# Fitting an antibody to a Deinococcus sigma-70 region 2 protein

The surface this antibody covers is part acidic and part greasy. A loop aspartate and two glutamates on the adjoining helix form a negatively charged cluster, and beside it lies a patch of aliphatic and aromatic side chains supplied by helices. The target is an RNA polymerase sigma-70 region 2 domain-containing protein from Deinococcus, and the sequence used here may be just one domain of it.

Target sequence: MSIVSHVELGADAPLDVHAALLHDMVASKGSDMTACIQTFHRLLFALAARYPFPDPEEAVYLALSDIRHCCPGWTSSRLPAKVWVLAVAKRRFDQVARVNPSDERC

The binder is an antibody Fv, made of heavy and light variable domains: VH: EVQLQESGPGLVKPSETLSLTCTVSGFRVAHMSISWVRQPPGKGLEWLGVMNDDGDAYYNSVFKSRLTISKDNSKNQVSLKLSSVTAADTAVYYCARLSFFIGALTYWGQGTLVTVSS VL: DIVLTQSPDSLAVSLGERATINCRASESLYSKGSNYLHWFQQKPGQPPKLLIYRASNRYSGIPDRFSGSGSRTDFTLTISSLQAEDVAVYYCHQTGSTPWTFGGGTKVEIK

Co-folded model of the target and the binder:
Amino acid sequence: MSIVSHVELGADAPLDVHAALLHDMVASKGSDMTACIQTFHRLLFALAARYPFPDPEEAVYLALSDIRHCCPGWTSSRLPAKVWVLAVAKRRFDQVARVNPSDERC
Amino acid sequence: EVQLQESGPGLVKPSETLSLTCTVSGFRVAHMSISWVRQPPGKGLEWLGVMNDDGDAYYNSVFKSRLTISKDNSKNQVSLKLSSVTAADTAVYYCARLSFFIGALTYWGQGTLVTVSS
Amino acid sequence: DIVLTQSPDSLAVSLGERATINCRASESLYSKGSNYLHWFQQKPGQPPKLLIYRASNRYSGIPDRFSGSGSRTDFTLTISSLQAEDVAVYYCHQTGSTPWTFGGGTKVEIK
Repeated sequence: MSIVSHVELGADAPLDVHAALLHDMVASKGSDMTACIQTFHRLLFALAARYPFPDPEEAVYLALSDIRHCCPGWTSSRLPAKVWVLAVAKRRFDQVARVNPSDERC
Repeated sequence: EVQLQESGPGLVKPSETLSLTCTVSGFRVAHMSISWVRQPPGKGLEWLGVMNDDGDAYYNSVFKSRLTISKDNSKNQVSLKLSSVTAADTAVYYCARLSFFIGALTYWGQGTLVTVSS
Repeated sequence: DIVLTQSPDSLAVSLGERATINCRASESLYSKGSNYLHWFQQKPGQPPKLLIYRASNRYSGIPDRFSGSGSRTDFTLTISSLQAEDVAVYYCHQTGSTPWTFGGGTKVEIK
């Protein structure tokens, strides 16, 4: 049975800056919003562009808040960092767009 | 579309309280920070304060004892009250939204002139 | 409170020539990888318009002739080739710490 770790790809793999931030956020219990914006903004704005938001920035802010709040769930999910972040953001964007949300839990 | 609009009386008597409302559309004041900025005629911009998304307000120390900023999430409004006004409080009053990605005030209302007649 | 000192107070520049405006902060505006100093343009009867954010980033829709530079306490707005529509008052503004203060403004005119 393989062991899955989102950060175990250290010296033998490219640095995953998304996983690195998620680990820091879990350790600090939702640290600095500026770091979240700097790390995730391209990913989240790209996803938000698929929605007819009058204010994409508000939607991205809400998703970042969800990511900060829910980040402990990433370590138990065994998902790659980008996949987990996009899943959280999609759930929030579906709620904001009034598309039927599939899950409102972390 | 993101829009902010200031409203309130254009004329206020000295010693009374100036009361303004910023009504927004295209976003929720529950989620974003709104700042108040004023400009006396022919003069520069003065930052008054900010209402953060979490409901905490921060004020310019020059105005702190006279200034209250509050919000009503259900009406999607942020309000400004400035007590004990004088002619020096005559200005155009703006509300503006902080863009957290930009880190600056990106969306502004058109402004409303408030005159304090002495 | 962080004081922003702009210079000059006013500036007359020939069309097509370069205009340079300086802003000095009383404390460093560098925080978490960015300088939280911004430049606004204001024309009579209008609200301020964001030109440059976080020292050097051009806001959406702003012409290439506008650029910002500097870090920590010393910042510069440059208009590389002044156009008639650039006649305005320019303000620096900081959002590094509350209160979010403004500079005193610089009036730019055609010479």

Residues are numbered sequentially along each chain, not by an antibody convention. Nothing here is measured in the lab: every structure and outcome comes from a structure prediction model.

In the starting model, the heavy chain makes most of the contacts. In CDR-H3, heavy Arg97 and Ser99 meet the acidic cluster, while heavy Phe100 and Phe101 lie against the greasy patch. CDR-H1 gathers around target Glu58, heavy Asp53 in CDR-H2 reaches target Tyr61, and heavy Val2 in the framework rests on target Asp55. Light Lys32 pairs with target Asp32. Each mutant is built from the best design so far, the incumbent, and is compared with it.

1. Heavy Arg97→Ser is predicted to be strongly deleterious. The arginine forms salt bridges with target Asp55 and Glu57, and with serine in its place the model cannot settle on how the antibody docks. Serine is uncharged and much shorter, so it probably leaves these carboxylates without a partner. The starting design remains the incumbent.

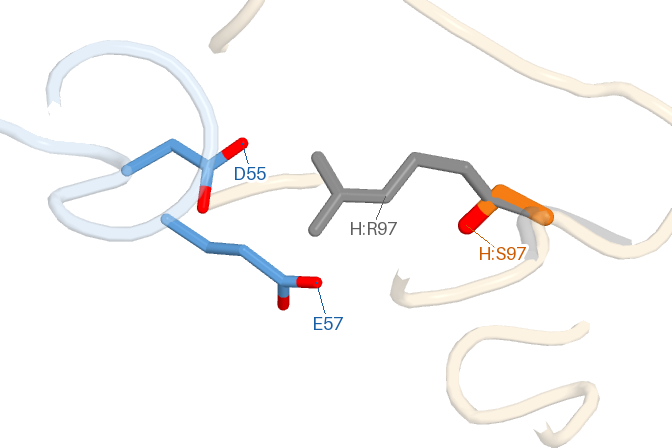
Heavy Arg97→Ser laid onto the incumbent's pose, with the old side chain in gray, the new one in orange, and target Asp55 and Glu57 in blue. The close-ups each come from a single predicted structure, whose polar contacts are dashed; the text follows the consensus of the predictions, so the two can differ.

2. Heavy Met32→Asn + heavy Ser99→Tyr + light Tyr36→Thr makes predicted binding far weaker. In the incumbent, the methionine lies against target Glu58, the serine hydrogen-bonds to target Glu57, and the light-chain tyrosine has no consistent contact with the target. The mutant has no reliable placement. A bulky ring may not fit where the serine sits, but the three effects cannot be separated.

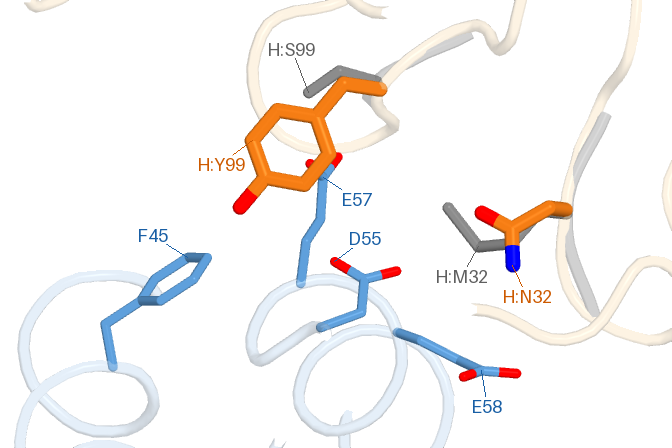
Heavy Ser99→Tyr and Met32→Asn on the incumbent's pose, with target Phe45, Asp55, Glu57 and Glu58.

3. Heavy Gly26→Ser is much less likely to bind, by the model. This CDR-H1 glycine only grazes target Pro54, Asp55 and Glu58, so its contacts hardly explain why the docking becomes uncertain. Glycine allows backbone angles and tight spaces that other residues tolerate poorly, and the loop may rely on that.

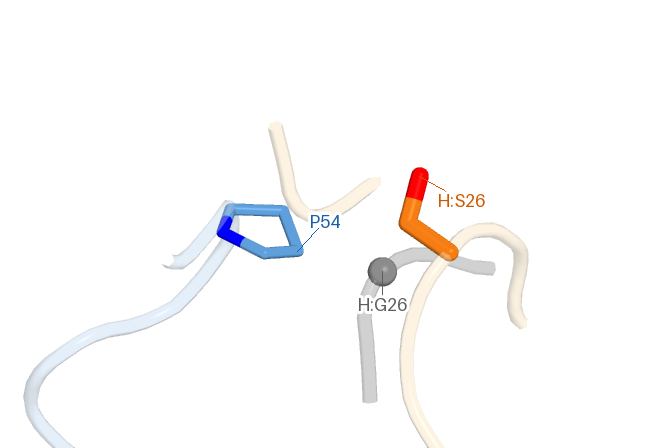
Heavy Gly26→Ser on the incumbent's pose, beside target Pro54.

4. Heavy His31→Tyr + heavy Asp53→Asn + heavy Ser99→Pro has a large negative predicted effect. Each original side chain makes a hydrogen bond: the histidine to target Glu58, the aspartate to target Tyr61 and the serine to target Glu57. No convincing complex emerges with all three replaced. Proline removes a hydroxyl and constrains the backbone, though any of the substitutions could be responsible.

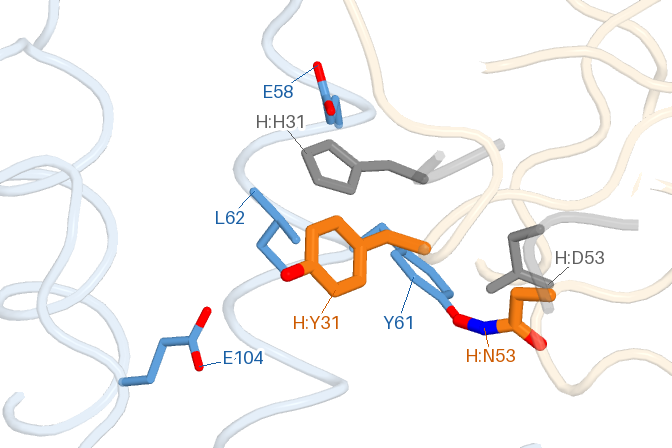
Heavy His31→Tyr and Asp53→Asn, with target Glu58, Tyr61, Leu62 and Glu104.

5. Heavy Met32→Arg is predicted to be deleterious. Methionine rests against target Glu58, where a positive charge might seem a natural fit, yet the arginine mutant cannot be placed with confidence. One reading is that this position suits nonpolar packing along the glutamate's carbon stem. A nearby opposite charge does not guarantee the geometry for a salt bridge.

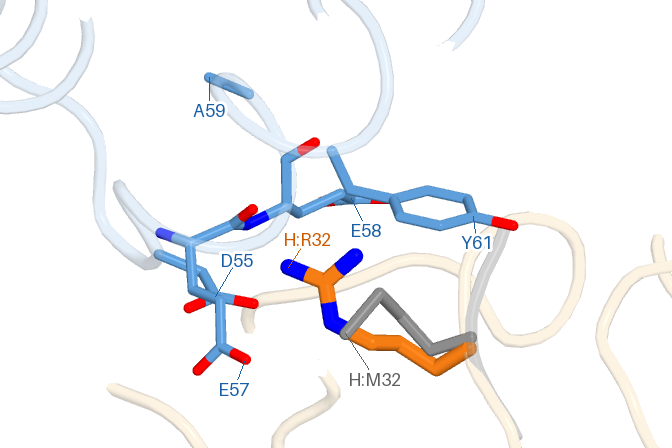
Heavy Met32→Arg on the incumbent's pose, among target Asp55, Glu57, Glu58, Ala59 and Tyr61.

6. With heavy Ser99→Ala, predicted binding is much weaker. The substitution removes only the hydroxyl that hydrogen-bonds to target Glu57, and that is enough to leave the binding mode unresolved. Since alanine adds no bulk, a clash is unlikely, and the hydrogen bond itself appears to matter.

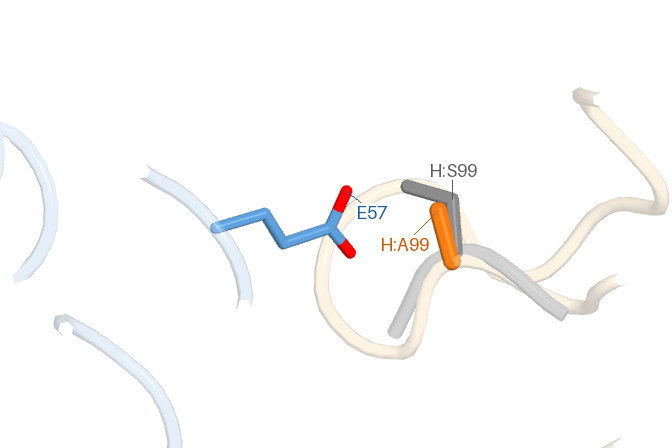
Heavy Ser99→Ala on the incumbent's pose, next to target Glu57.

7. Heavy Asp53→Glu + heavy Arg97→His + light Lys32→Ile is predicted to be severely deleterious. The incumbent's arginine pairs with target Asp55 and Glu57, and its lysine with target Asp32. Mostly neutral histidine and nonpolar isoleucine are poor stand-ins for those charges, while the longer glutamate may misplace the hydrogen bond to target Tyr61. The model offers no dependable complex, and the blame cannot be divided.

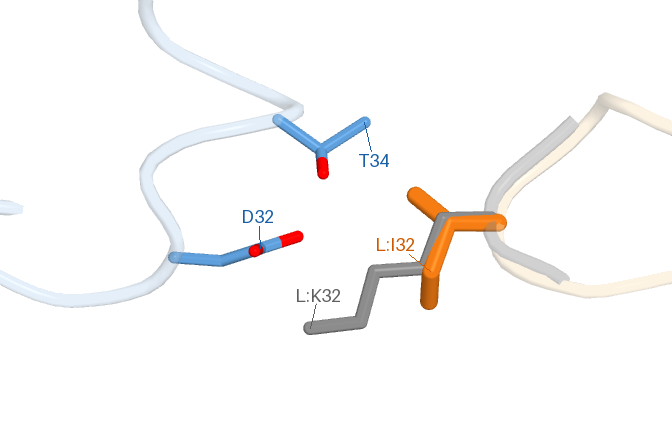
Light Lys32→Ile on the incumbent's pose, with target Asp32 and Thr34.

8. For heavy Gly26→Pro, the predicted effect is strongly negative. The glycine's glancing approach to target Pro54 and its neighbors gives way to uncertain docking. Serine and proline are very different replacements with a similar result, which suggests that glycine's small size or backbone freedom is what counts.

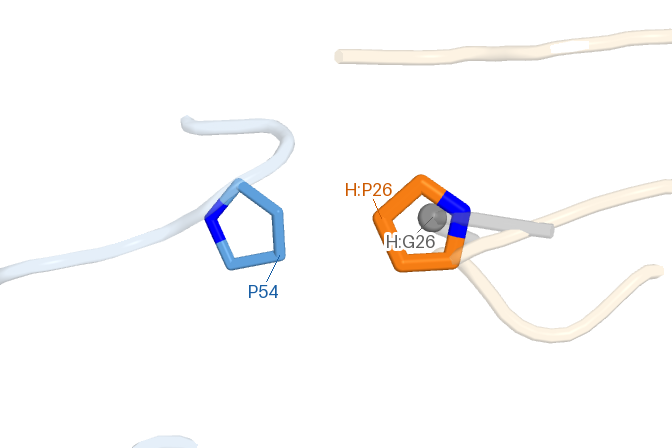
Heavy Gly26→Pro on the incumbent's pose, beside target Pro54.

9. Heavy Met32→Gln + heavy Asp53→Met + heavy Phe100→Arg is far less likely to bind, by the model. The phenylalanine normally nestles among target Ile37, Glu57, Val60, Tyr61 and Leu64, a largely nonpolar setting where burying a charge is probably costly. The other substitutions alter the packing against target Glu58 and remove the side-chain hydrogen bond to target Tyr61, so they too may contribute to the lack of a clear pose.

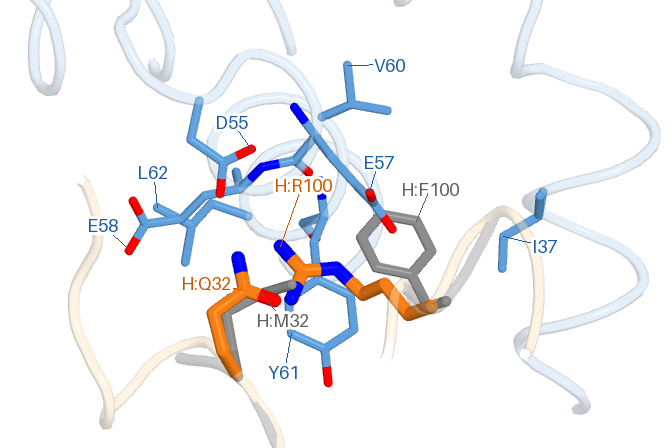
Heavy Phe100→Arg and Met32→Gln on the incumbent's pose, with target residues including Ile37, Glu57, Glu58, Val60 and Tyr61.

10. Heavy Arg97→Tyr sharply weakens predicted binding. Tyrosine is large and can donate a hydrogen bond, but it cannot reproduce the salt bridges to target Asp55 and Glu57, and the antibody's position becomes doubtful. Taken with the serine mutant, this suggests that bulk and polarity do not make up for arginine's charged tip.

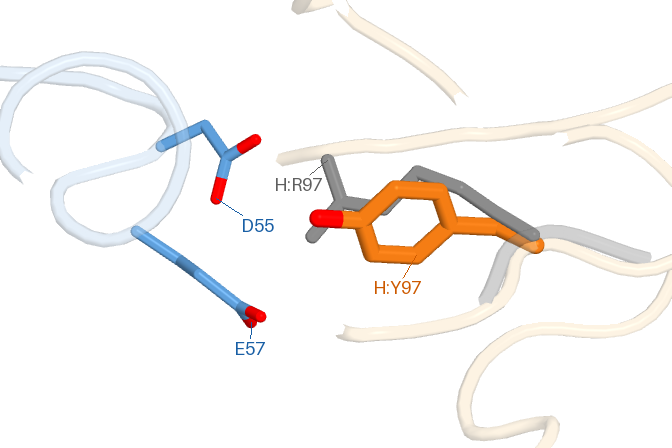
Heavy Arg97→Tyr on the incumbent's pose, with target Asp55 and Glu57.

11. Heavy Gly26→Tyr + heavy Arg97→Lys + heavy Ser99→Tyr is predicted to be highly deleterious. Lysine keeps a positive charge for target Asp55 and Glu57, but large rings replace two small residues near the same acidic cluster, and no trustworthy pose results. Both small residues are sensitive to substitution on their own, so this mutant cannot tell us whether lysine could serve in place of arginine.

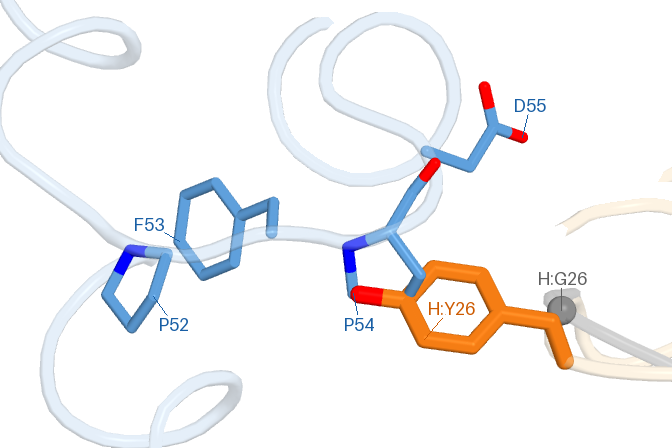
Heavy Gly26→Tyr on the incumbent's pose, with target Pro52, Phe53, Pro54 and Asp55.

12. Heavy Gly26→Ser + heavy Phe27→Glu + heavy Phe100→Tyr has a strongly negative predicted effect. The docking is again ill defined, and the glycine substitution could account for that unaided. In addition, heavy Phe27 skims target Asp55 and Glu58, which might repel a glutamate, and heavy Tyr100 brings a hydroxyl to the greasy patch. Neither of these can be judged separately.

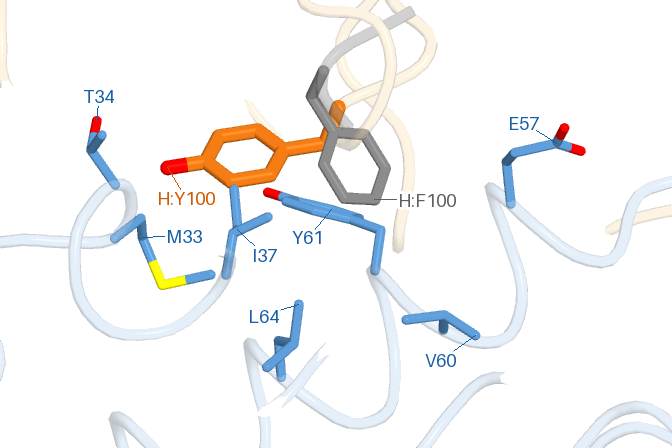
Heavy Phe100→Tyr, with target Met33, Thr34, Ile37, Glu57, Val60, Tyr61 and Leu64.

13. Heavy Met32→Phe is predicted to be strongly beneficial. Where methionine lies against target Glu58 alone, phenylalanine covers target Glu57 as well. The pose shifts, and heavy His31 gains packing against target Tyr61. A broad, rigid ring plausibly fits the glutamates' carbon stems better than a flexible chain does, which also agrees with the poorer result for arginine. This mutant becomes the incumbent, and heavy Phe32 is carried forward.

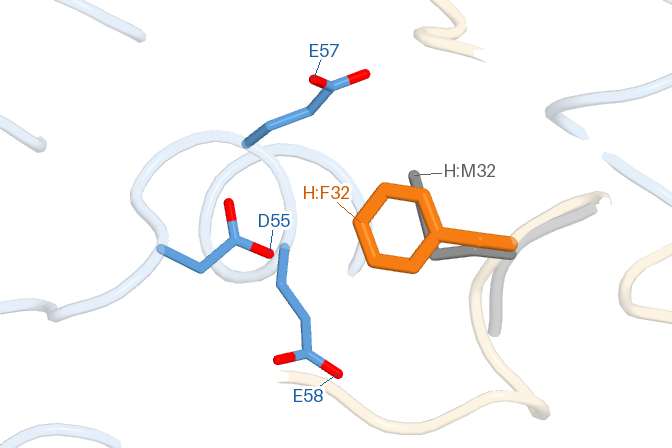
Heavy Met32→Phe, with the earlier binder laid onto the mutant's pose beside target Asp55, Glu57 and Glu58.

14. Heavy Gly103→Asp is predicted to be roughly neutral. Neither residue holds a contact with the target from this CDR-H3 position. The antibody moves, and heavy Phe100 regains the packing against target Ile37 that it has in the starting design, but with no clear net advantage. The incumbent stays as it is.

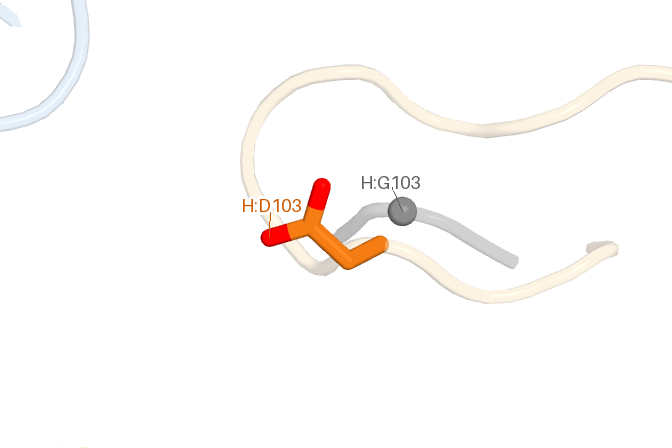
Heavy Gly103→Asp, with no target residue close enough to draw.

15. Heavy Ala30→Ile + heavy His31→Asn + light Lys32→Leu leaves predicted binding much weaker. The alanine merely brushes target Tyr61, but the histidine hydrogen-bonds to target Glu58 and lies against target Glu58, Tyr61 and Leu62. The lysine supplies the salt bridge to target Asp32. Losing the ring, the charge or both could explain why the model finds no settled arrangement, although added bulk at heavy position 30 may also play a part.

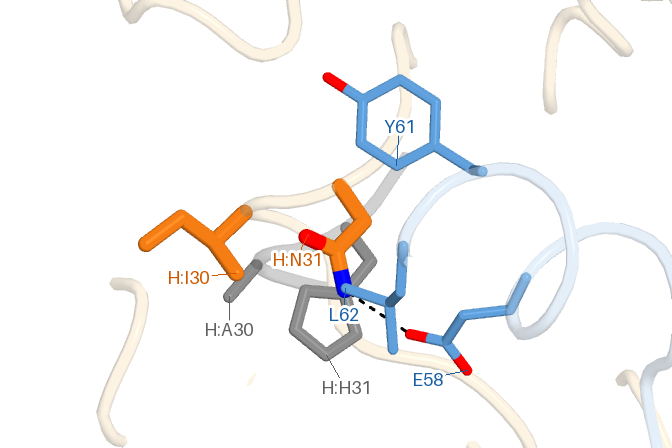
Heavy His31→Asn and Ala30→Ile, with target Glu58, Tyr61 and Leu62.

16. Heavy Ala30→Arg + heavy Phe101→Tyr + heavy Gly103→Asp makes predicted binding stronger. The incumbent's heavy Phe101 touches target Leu9 and Phe45, whereas the tyrosine, in a shifted pose, lies against target His41, Phe45 and Glu57. Heavy Phe100 also picks up target Ile37. The arginine, like the alanine, only brushes target Tyr61, and the aspartate makes no lasting contact. A ring with a polar tip may suit this border between aromatic and charged surface, but the tyrosine is not tested alone, so the credit belongs to the set. All three substitutions pass into the new incumbent.

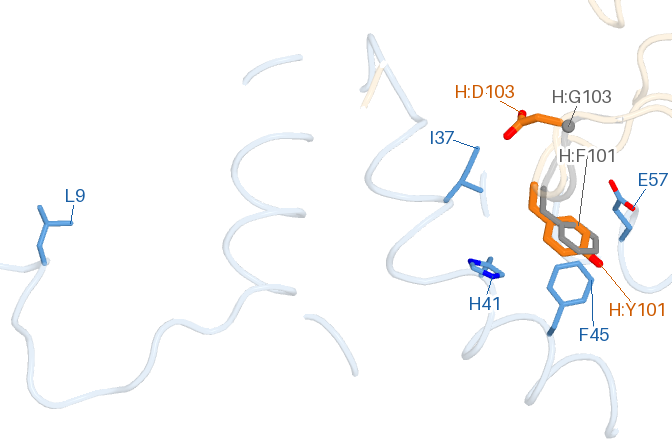
Heavy Phe101→Tyr and Gly103→Asp, with target Leu9, Ile37, His41, Phe45 and Glu57.

17. Light Tyr59→Ala leaves predicted binding about the same. This CDR-L2 position has no persistent contact with the target before or after, which probably explains why a whole aromatic ring can go with little effect. The substitution is not kept.

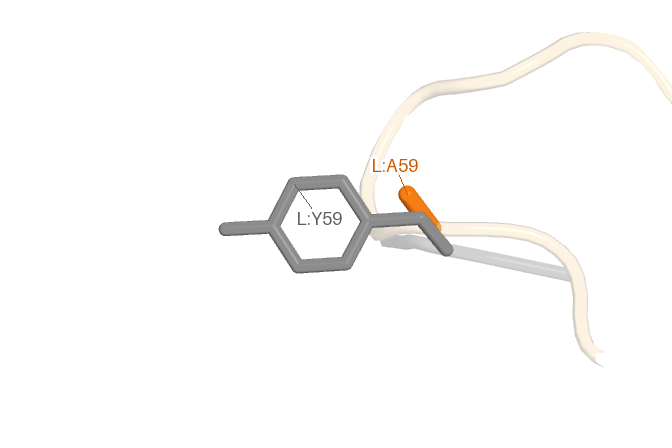
Light Tyr59→Ala, with no target residue near enough to show.

18. Heavy Asp54→Glu + heavy Asp56→Asn + heavy Ile102→Met is predicted to be essentially neutral. These are mild changes in CDR-H2 and CDR-H3, and neither the old nor the new side chains engage the target consistently. Sitting next to a contact residue in the sequence need not make a position important. The incumbent is unchanged.

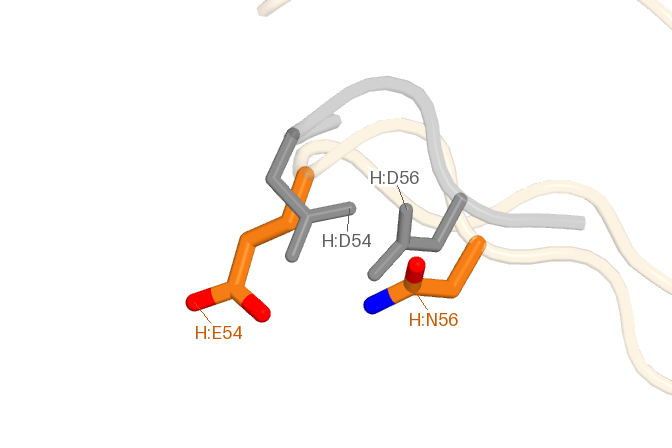
Heavy Asp54→Glu and Asp56→Asn, with no target residue within drawing range.

The best design overall is mutant 16, which differs from the start by heavy Ala30→Arg + heavy Met32→Phe + heavy Phe101→Tyr + heavy Gly103→Asp. By the model it is far more likely to bind than the starting antibody, although its interface is predicted with only moderate confidence.

Final sequence: VH: EVQLQESGPGLVKPSETLSLTCTVSGFRVRHFSISWVRQPPGKGLEWLGVMNDDGDAYYNSVFKSRLTISKDNSKNQVSLKLSSVTAADTAVYYCARLSFYIDALTYWGQGTLVTVSS VL: DIVLTQSPDSLAVSLGERATINCRASESLYSKGSNYLHWFQQKPGQPPKLLIYRASNRYSGIPDRFSGSGSRTDFTLTISSLQAEDVAVYYCHQTGSTPWTFGGGTKVEIK

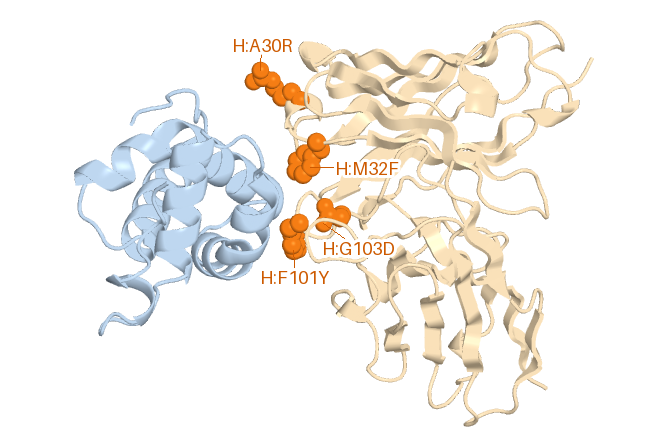
The whole final complex, with the target in pale blue, the binder in pale orange and the side chains that differ from the start as orange spheres.

So what does this target want from a binder? At the acidic cluster, the predictions favor an arginine at heavy 97 to pair with target Asp55 and Glu57, and a small hydroxyl side chain at heavy 99 to hydrogen-bond to target Glu57. They also favor phenylalanine at heavy 32, lying across target Glu57 and Glu58, the one gain traceable to a single substitution. Even a charged patch appears to offer nonpolar surface worth covering.

On the greasy patch, the favored design uses aromatic rings: heavy Phe100 against target Ile37, Val60, Tyr61 and Leu64, and heavy Tyr101 against target His41, Phe45 and Glu57. Around these it keeps polar partners, with heavy His31 hydrogen-bonded to target Glu58, heavy Asp53 to target Tyr61, and light Lys32 in a salt bridge with target Asp32. The evidence for these five positions is less direct, because they change only in combinations.

The predictions argue against replacing heavy Gly26, however slight its contacts look, and against removing the charge at heavy 97 or the hydroxyl at heavy 99. They also discourage putting arginine at heavy 32 simply because the target is acidic there: at that position, the model prefers a flat, nonpolar ring.